A binder for this site on Vsr, a DNA mismatch repair protein from Actinomycetes, faces a mixed surface. Nonpolar side chains on helices and strands lie among charged groups, and covering the former risks stripping water from the latter without offering them a partner.

Target sequence: MRRTRRSGTAPEIALRRALHRRGLRFLVDVAAPGTNRRRRVDVLLRGARIALFIDGCFWHSCPEHGRVPKRNHDWWQVKLYGVVVRDRDTDAQLSSAGWLVVRVWEHDDPEEAADRIAALVRARRAKAPNPRTLGAGG

Starting nanobody (VHH) sequence: QVQLVESGGGLVQAGGSLRLSCVVSGSILSSSDAGWYRQAPGKQRELVAAILIGGMIVYVDSVKGRFTISKDNAKKTVYLQMNSLKPEDTADYFCNLLPRGGYLPDVWGQGTQVTVSS

Modelled complex:
């Protein structure tokens, strides 16, 4: 059901604020471009074609903090397994559509993550031709 | 710079087996989630199997029980053992990596073609 909304988590908000302080513009919680619109992206940087996800350690099987609950263990294994399958499939669809997929953990330092993302934005923008410059140079 | 070279594809009869290899340049395999993907003509590229940094392995339902993903960090290689092959497994097969705290590149290798005849 598309109506299931994620709330802005503290790590998500911290990263978005760090991106905003660096002058980056983005959309929040939007349909994944180049997909069947059932996939969502936490933060979309359209100009640089970056699709950014902030992965919670519990749901996305963090190697340091991921734990399968002992109560209802088999049920949780199936649920967590499905998230991993969906994540990797979403990554492939976005990548095939020309988007750079960036996944940061909720436990990552938001300032360091924002620095990496800003560097990626600069690198991708440097490769794009400026339409006004091309027209003016005529 | 990371380069990925897929190999091991070919023509095989239904019920047969193939083992695909993906050789990764550099030393990032041990710190990356790794995946095998496939793309049939006219279809979007889809996940087949993934092996995560923490050791979790996942398969899509259509290949579960028939395919096995593995990796050898010393050889910098990701494998996909494909058993009990079916005509619907016919596709180009690709590998890719997602380094921890990194990004999945929007550039893919040439892949390796698997053709399963009935």
């Amino acid at each position: 059901m598309r109506r299931t909304r994620r709330s802005g988590t503290a790590p998500e908000i911290a990263l978005r604020r760090a991106l905003h302080r660096r002058g980056l513009r983005f959309l929040v919680d939007v349909a994944a471009p180049g997909t069947n619109r059932r996939r969502r992206v936490d933060v979309l940087l359209r100009g640089a074609r970056i699709a950014l996800f902030i992965d919670g350690c519990f749901w996305h099987s963090c190697p340091e903090h991921g734990r399968v609950p002992k109560r209802n263990h088999d049920w949780w294994q199936v649920k967590l397994y499905g998230v991993v399958v969906r994540d990797r499939d979403t990554d492939a669809q976005l990548s095939s559509a020309g988007w750079l997929v960036v996944r940061v953990w909720e436990h990552d330092d938001p300032e360091e993550a924002a620095d990496r993302i800003a560097a990626l934005v600069r690198a991708r923008r440097a490769k794009a031709p400026n339409p006004r410059t091309l027209g003016a140079g005529g | 710079q990371v380069q990925l070279v897929e190999s091991g594809g070919g023509l095989v009869q239904a019920g047969g087996s193939l083992r695909l290899s993906c050789v990764v340049s550099g030393s990032i395999l041990s710190s990356s989630d790794a995946g095998w993907y496939r793309q049939a003509p006219g279809k979007q590229r889809e996940l087949v199997a993934a092996i995560l940094i923490g050791g979790m392995i996942v398969y899509v339902d259509s290949v579960k029980g028939r395919f096995t993903i593995s990796k050898d960090n010393a050889k910098k290689t990701v494998y996909l053992q494909m058993n009990s092959l079916k005509p619907e497994d016919t596709a180009d097969y690709f590998c890719n990596l997602l380094p921890r705290g990194g990004y999945l590149p929007d550039v893919w290798g040439q892949g390796t073609q698997v053709t399963v005849s009935s």

All structures and outcomes here come from comparing computed models, not from measurement. Numbering runs sequentially along each chain and follows no antibody scheme. Every change is made in the binder, on the best design so far, called the baseline.

At the start, the binder's CDR2 loop and nearby framework cover the target helix bearing Y81, V84, V85 and R88, while CDR3 follows the target strand from V101 to W105.

What does M56R do in CDR2?

Result: The variant is expected to be a far weaker binder. Methionine rests against target Y81 and V84, whereas the arginine variant cannot be placed reliably. A charge probably suits this nonpolar patch poorly.

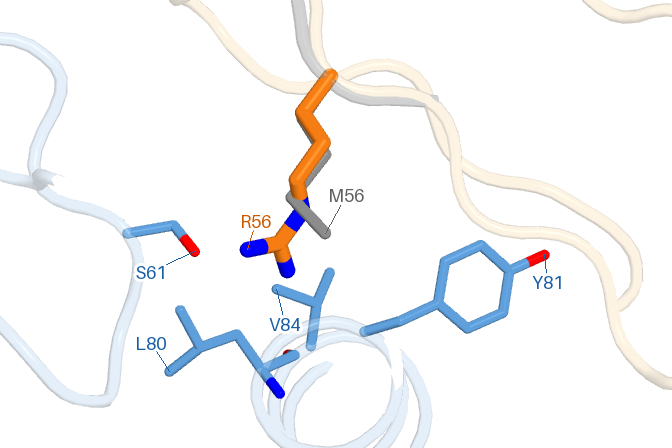
M56R is overlaid on the baseline pose, with the old side chain gray, the new one orange, and target S61, L80, Y81 and V84 blue. These views use one predicted model apiece and draw its polar contacts as dashes; the text follows the consensus of the predictions, so the two can differ.

How does G54N/Y103V, spanning CDR2 and CDR3, fare?

Result: Much weaker binding is predicted, with no dependable pose. Binder G54 only grazes target P63, while Y103 lies against target V102 and L120. Valine may be too short to replace the ring, or CDR2 may need glycine's flexibility.

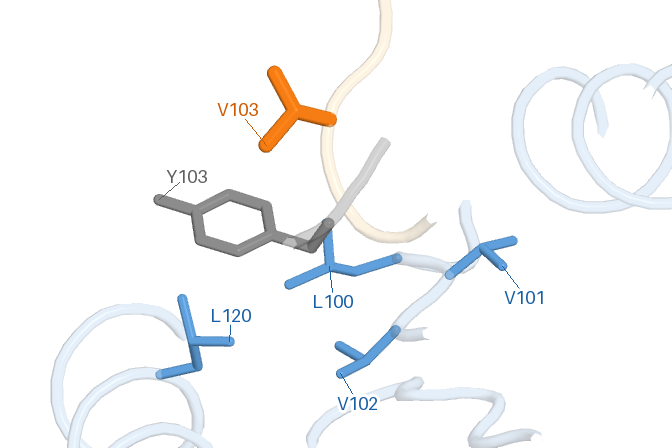
Y103V is shown with target L100, V101, V102 and L120.

What about G54D/Y103N at the same positions?

Result: This too is expected to be a far weaker binder, and its placement is uncertain. A small amide seems a poor match for target V102 and L120, but the new charge near target P63 could also be responsible.

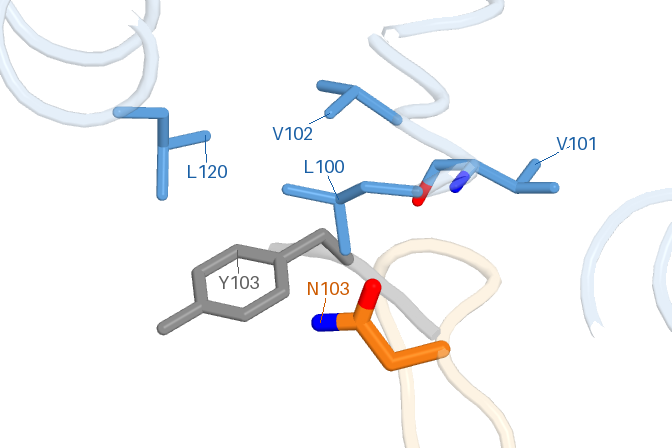
Y103N appears beside target L100, V101, V102 and L120.

What follows from D33L in CDR1?

Result: Predicted binding falls steeply. The aspartate makes only marginal contact with target R88, yet the leucine variant finds no convincing pose. Its negative charge may help offset that arginine even without close contact.

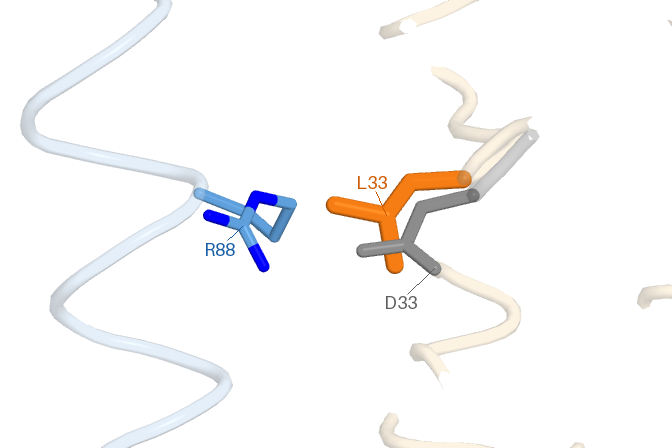
D33L is overlaid on the baseline pose near target R88.

How does A50R in CDR2 compare?

Result: The variant is expected to bind about as well, and is not kept. Alanine sits against target R88, whereas arginine contacts and hydrogen-bonds to target Y81 in a different pose. The tie therefore does not show that arginine fits the original arrangement.

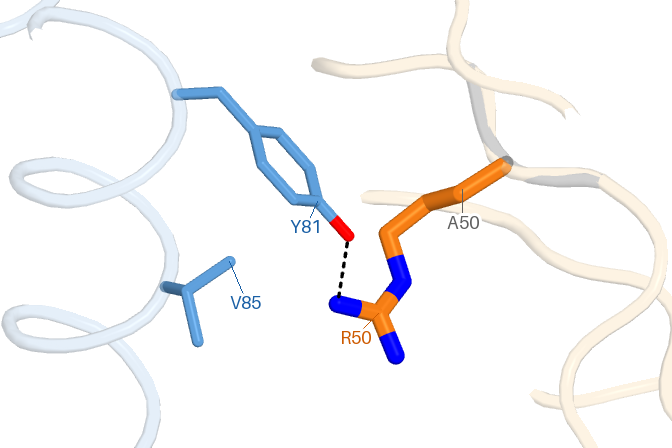
A50R is shown with target Y81 and V85, the old binder overlaid on the variant's pose.

What happens with L52F/R100Q?

Result: A far weaker binder is expected, with no trustworthy pose. In the baseline, L52 in CDR2 meets target V84, and R100 in CDR3 leans on target W105. Crowding by phenylalanine and loss of arginine's reach or charge are both plausible causes.

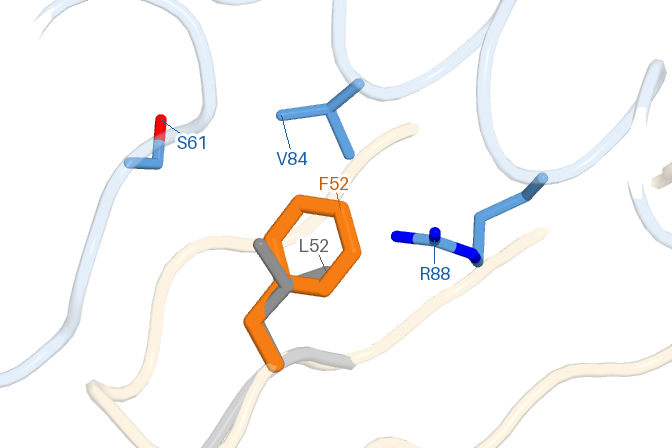
L52F is overlaid on the baseline pose with target S61, V84 and R88.

What does D106E do in CDR3?

Result: It is expected to give a stronger binder and becomes the baseline. Aspartate only brushes target S95 and L100. Glutamate lies against target V101 and forms a backbone-to-backbone hydrogen bond with it, despite approaching the like charge of target D91.

That backbone partner previously belonged to binder L104, which suggests that CDR3 has slid along the strand. Binder Y103 also leaves target V102 and now meets target E112 and R116. The benefit may come from this rearrangement more than from the acid itself.

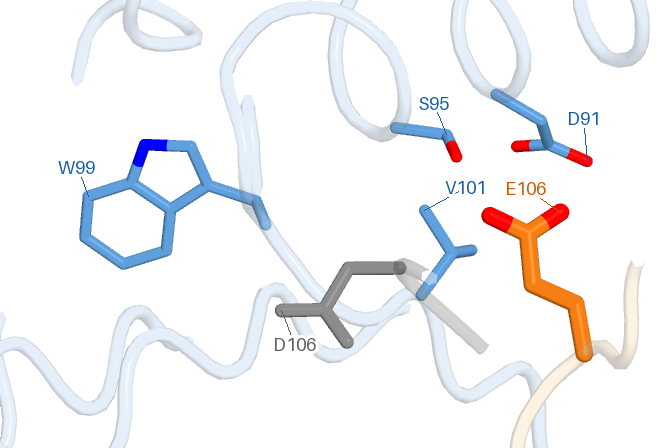
D106E is shown with target D91, S95, W99 and V101, the old binder overlaid on the variant's pose.

How does Y103N fare alone on this baseline?

Result: Binding is predicted to be much weaker. Tyrosine hydrogen-bonds to target E112 and rests against E112 and R116, while the asparagine variant has no reliable pose. Asparagine can form hydrogen bonds too, but probably lacks the necessary reach and broad surface.

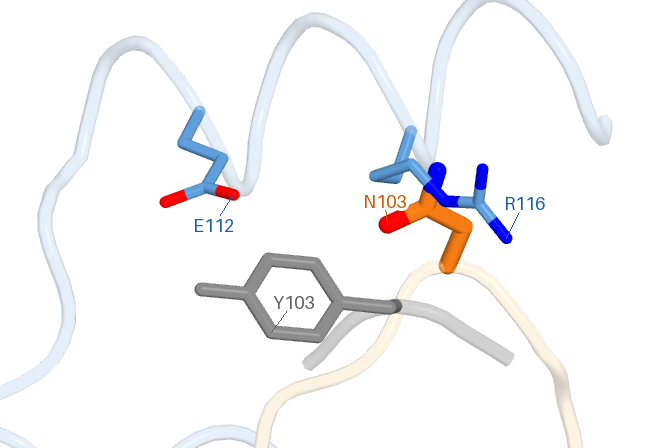
Y103N is overlaid on the baseline pose with target E112 and R116.

What comes of R100F in CDR3?

Result: The variant is expected to be a far weaker binder. Arginine forms a salt bridge with target D55 and touches W105, though it sits near the positive R88. Phenylalanine keeps target W105 and adds P63 and E64, but cannot pair with D55. Binder M56 and K64 also lose their helix contacts, and a new salt bridge from binder D33 to target R88 apparently fails to compensate.

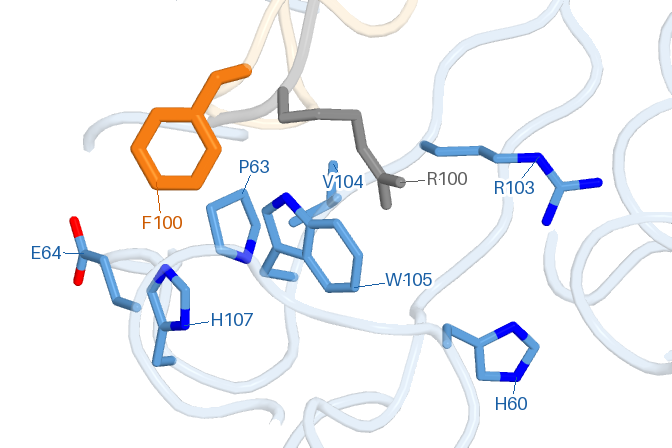
R100F is shown amid target residues including P63, E64, R103 and W105.

What is the effect of L104D, further along CDR3?

Result: Expected binding drops sharply. Leucine scarcely reaches target R116, whereas aspartate forms a salt bridge with it, and binder D33 gains another with target R88. These contacts do not explain the loss, a reminder that added salt bridges need not improve a design.

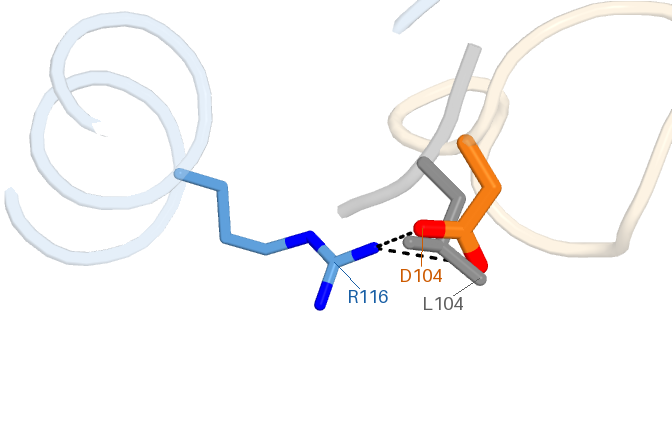
L104D appears beside target R116.

How does I53V in CDR2 compare?

Result: Predicted binding is essentially unchanged, so the baseline keeps isoleucine. Both side chains touch target P63, suggesting that the extra carbon contributes little.

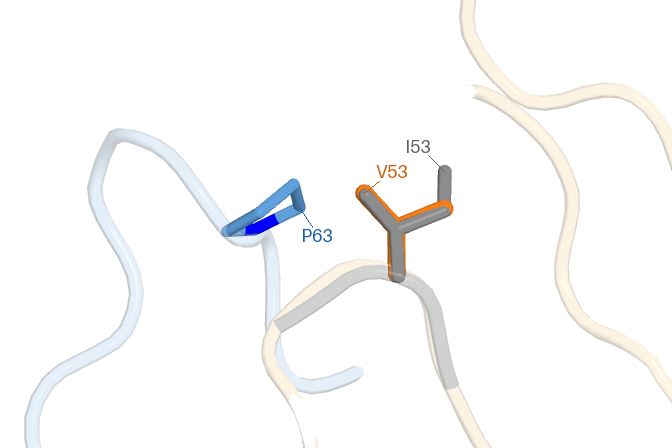
I53V is shown with target P63.

What happens with G101R/E106G in CDR3?

Result: A stronger binder is expected, and both changes are carried forward. Binder position 101 stays peripheral, trading faint contacts with target R103, W105 and D108 for one with E64. Binder G106 keeps the backbone hydrogen bond to target V101 without placing an acid near D91, and binder R100 gains a backbone hydrogen bond to target W105. Relief of charge repulsion is a reasonable explanation, although neither change is tested alone.

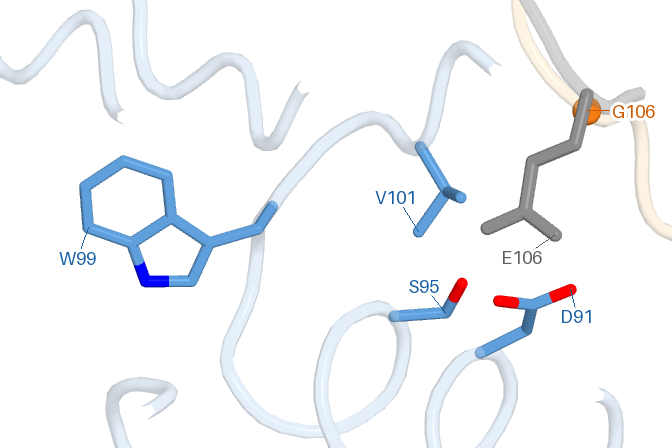
E106G is shown with target D91, S95, W99 and V101.

What does L98Q do near the start of CDR3?

Result: This variant is expected to be a stronger binder and takes over as the baseline. Leucine rests on target R103, while glutamine contacts target V101 and hydrogen-bonds to its backbone. The amide probably satisfies a polar group on the strand that a hydrocarbon cannot.

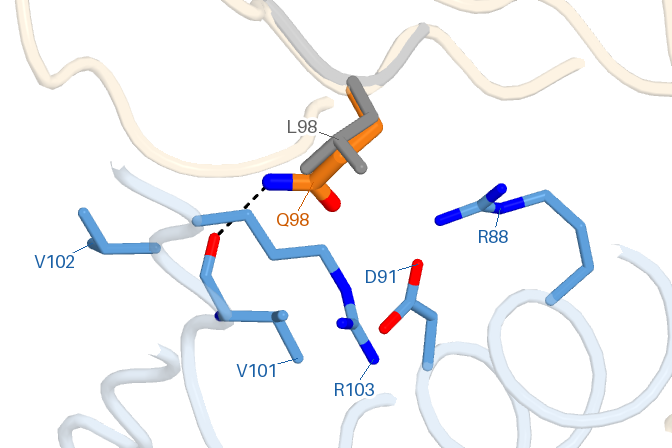
L98Q appears with target R88, D91, V101, V102 and R103.

How does P105V in CDR3 fare?

Result: Weaker binding is predicted. Valine covers target L100 and L120 as proline does, but binder Y103 loses its contacts with target D108 and E112, including the hydrogen bond. Proline's ring restricts the backbone and may hold the loop in a shape that positions the tyrosine.

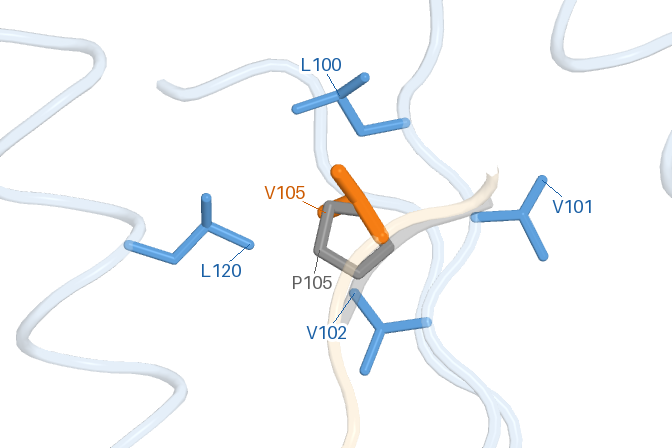
P105V is shown with target L100, V101, V102 and L120.

What about L52Q/P105M?

Result: The pair is expected to make a weaker binder. Binder Q52 keeps target V84 and adds a hydrogen bond to R88, M105 still covers target L100 and L120, and binder G102 gains a backbone hydrogen bond to target R116. However, binder M56 leaves target Y81, and Y103 again loses its hydrogen bond to target E112. Removing proline may be the cause, but L52Q could share the blame.

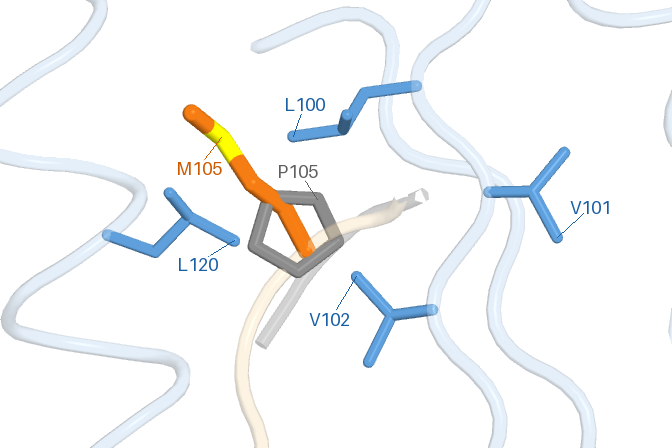
P105M appears beside target L100, V101, V102 and L120.

What follows from I57T/Q98N?

Result: Modelled binding is far weaker. Position 57 in CDR2 only skims target Y81 with either residue. Binder N98 loses glutamine's hold on target V101 and hardly reaches D91. Binder A50 also parts from target R88, and Y103 loses its hydrogen bond to target E112. The amide is probably now too short for the strand, though an effect of I57T cannot be excluded.

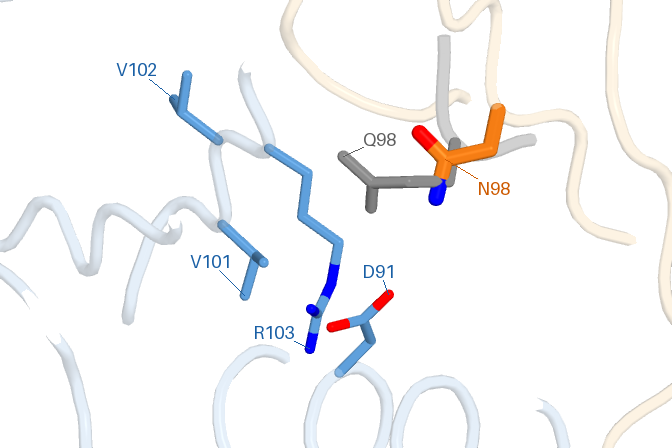
Q98N is shown with target D91, V101, V102 and R103.

How does P105Q compare?

Result: It is expected to yield a weaker binder. Glutamine still meets target L100 and L120, but binder Q98 no longer nestles against target V101, and Y103 loses both its contact and its hydrogen bond with target E112. Every proline replacement preserves the local contacts while disturbing Y103, which points to a role in loop shape.

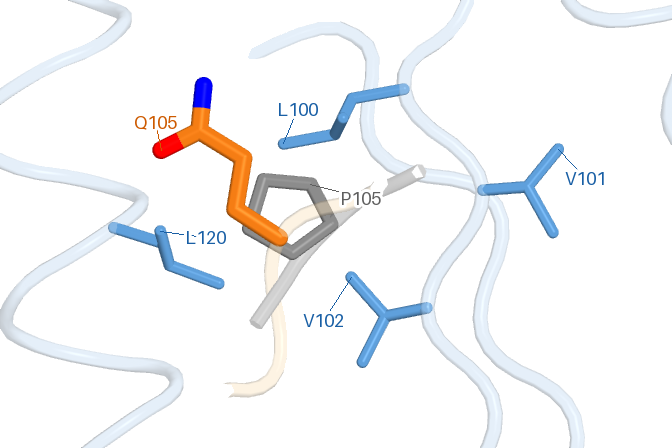
P105Q is shown with target L100, V101, V102 and L120.

The best design carries L98Q/G101R/D106G, with position 106 reached by way of glutamate. It is expected to be a far stronger binder than the start, and its interface is modelled with confidence.

Its sequence: QVQLVESGGGLVQAGGSLRLSCVVSGSILSSSDAGWYRQAPGKQRELVAAILIGGMIVYVDSVKGRFTISKDNAKKTVYLQMNSLKPEDTADYFCNLQPRRGYLPGVWGQGTQVTVSS

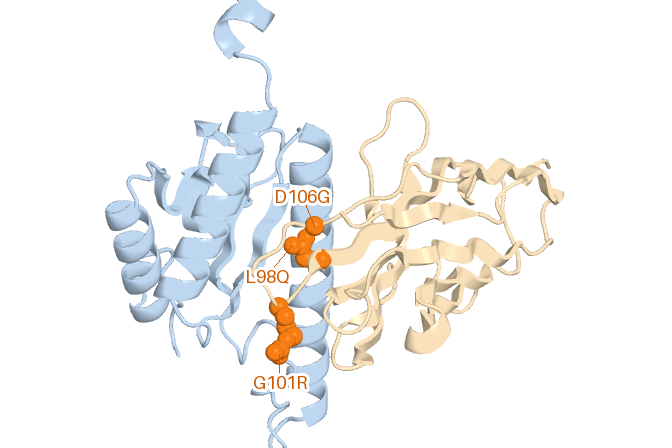
The whole complex shows the target in pale blue and the binder in pale orange, with side chains that differ from the start as orange spheres.

On the target helix from Y81 to S95, the predictions favor a largely nonpolar cover, supplied by binder Y37, L47, A50, L52, M56, V58 and W108. Charges sit where they have partners: binder D33 with target R88, and binder R100 with target D55. Against target P63, either isoleucine or valine serves at binder position 53.

In CDR3, they favor glutamine at 98 to reach the backbone of target V101, and backbone pairing with the same residue from position 106, where glycine suffices alongside R101. Proline suits 105, over target L100 and L120, and tyrosine suits 103, against target E112 and R116.

They argue against arginine at binder position 56, aspartate at 104, nonpolar replacements at 33 or 100, a small side chain at 103 and loss of proline at 105. Shortening the amide at 98 also looks unfavorable, though that evidence comes from a paired change.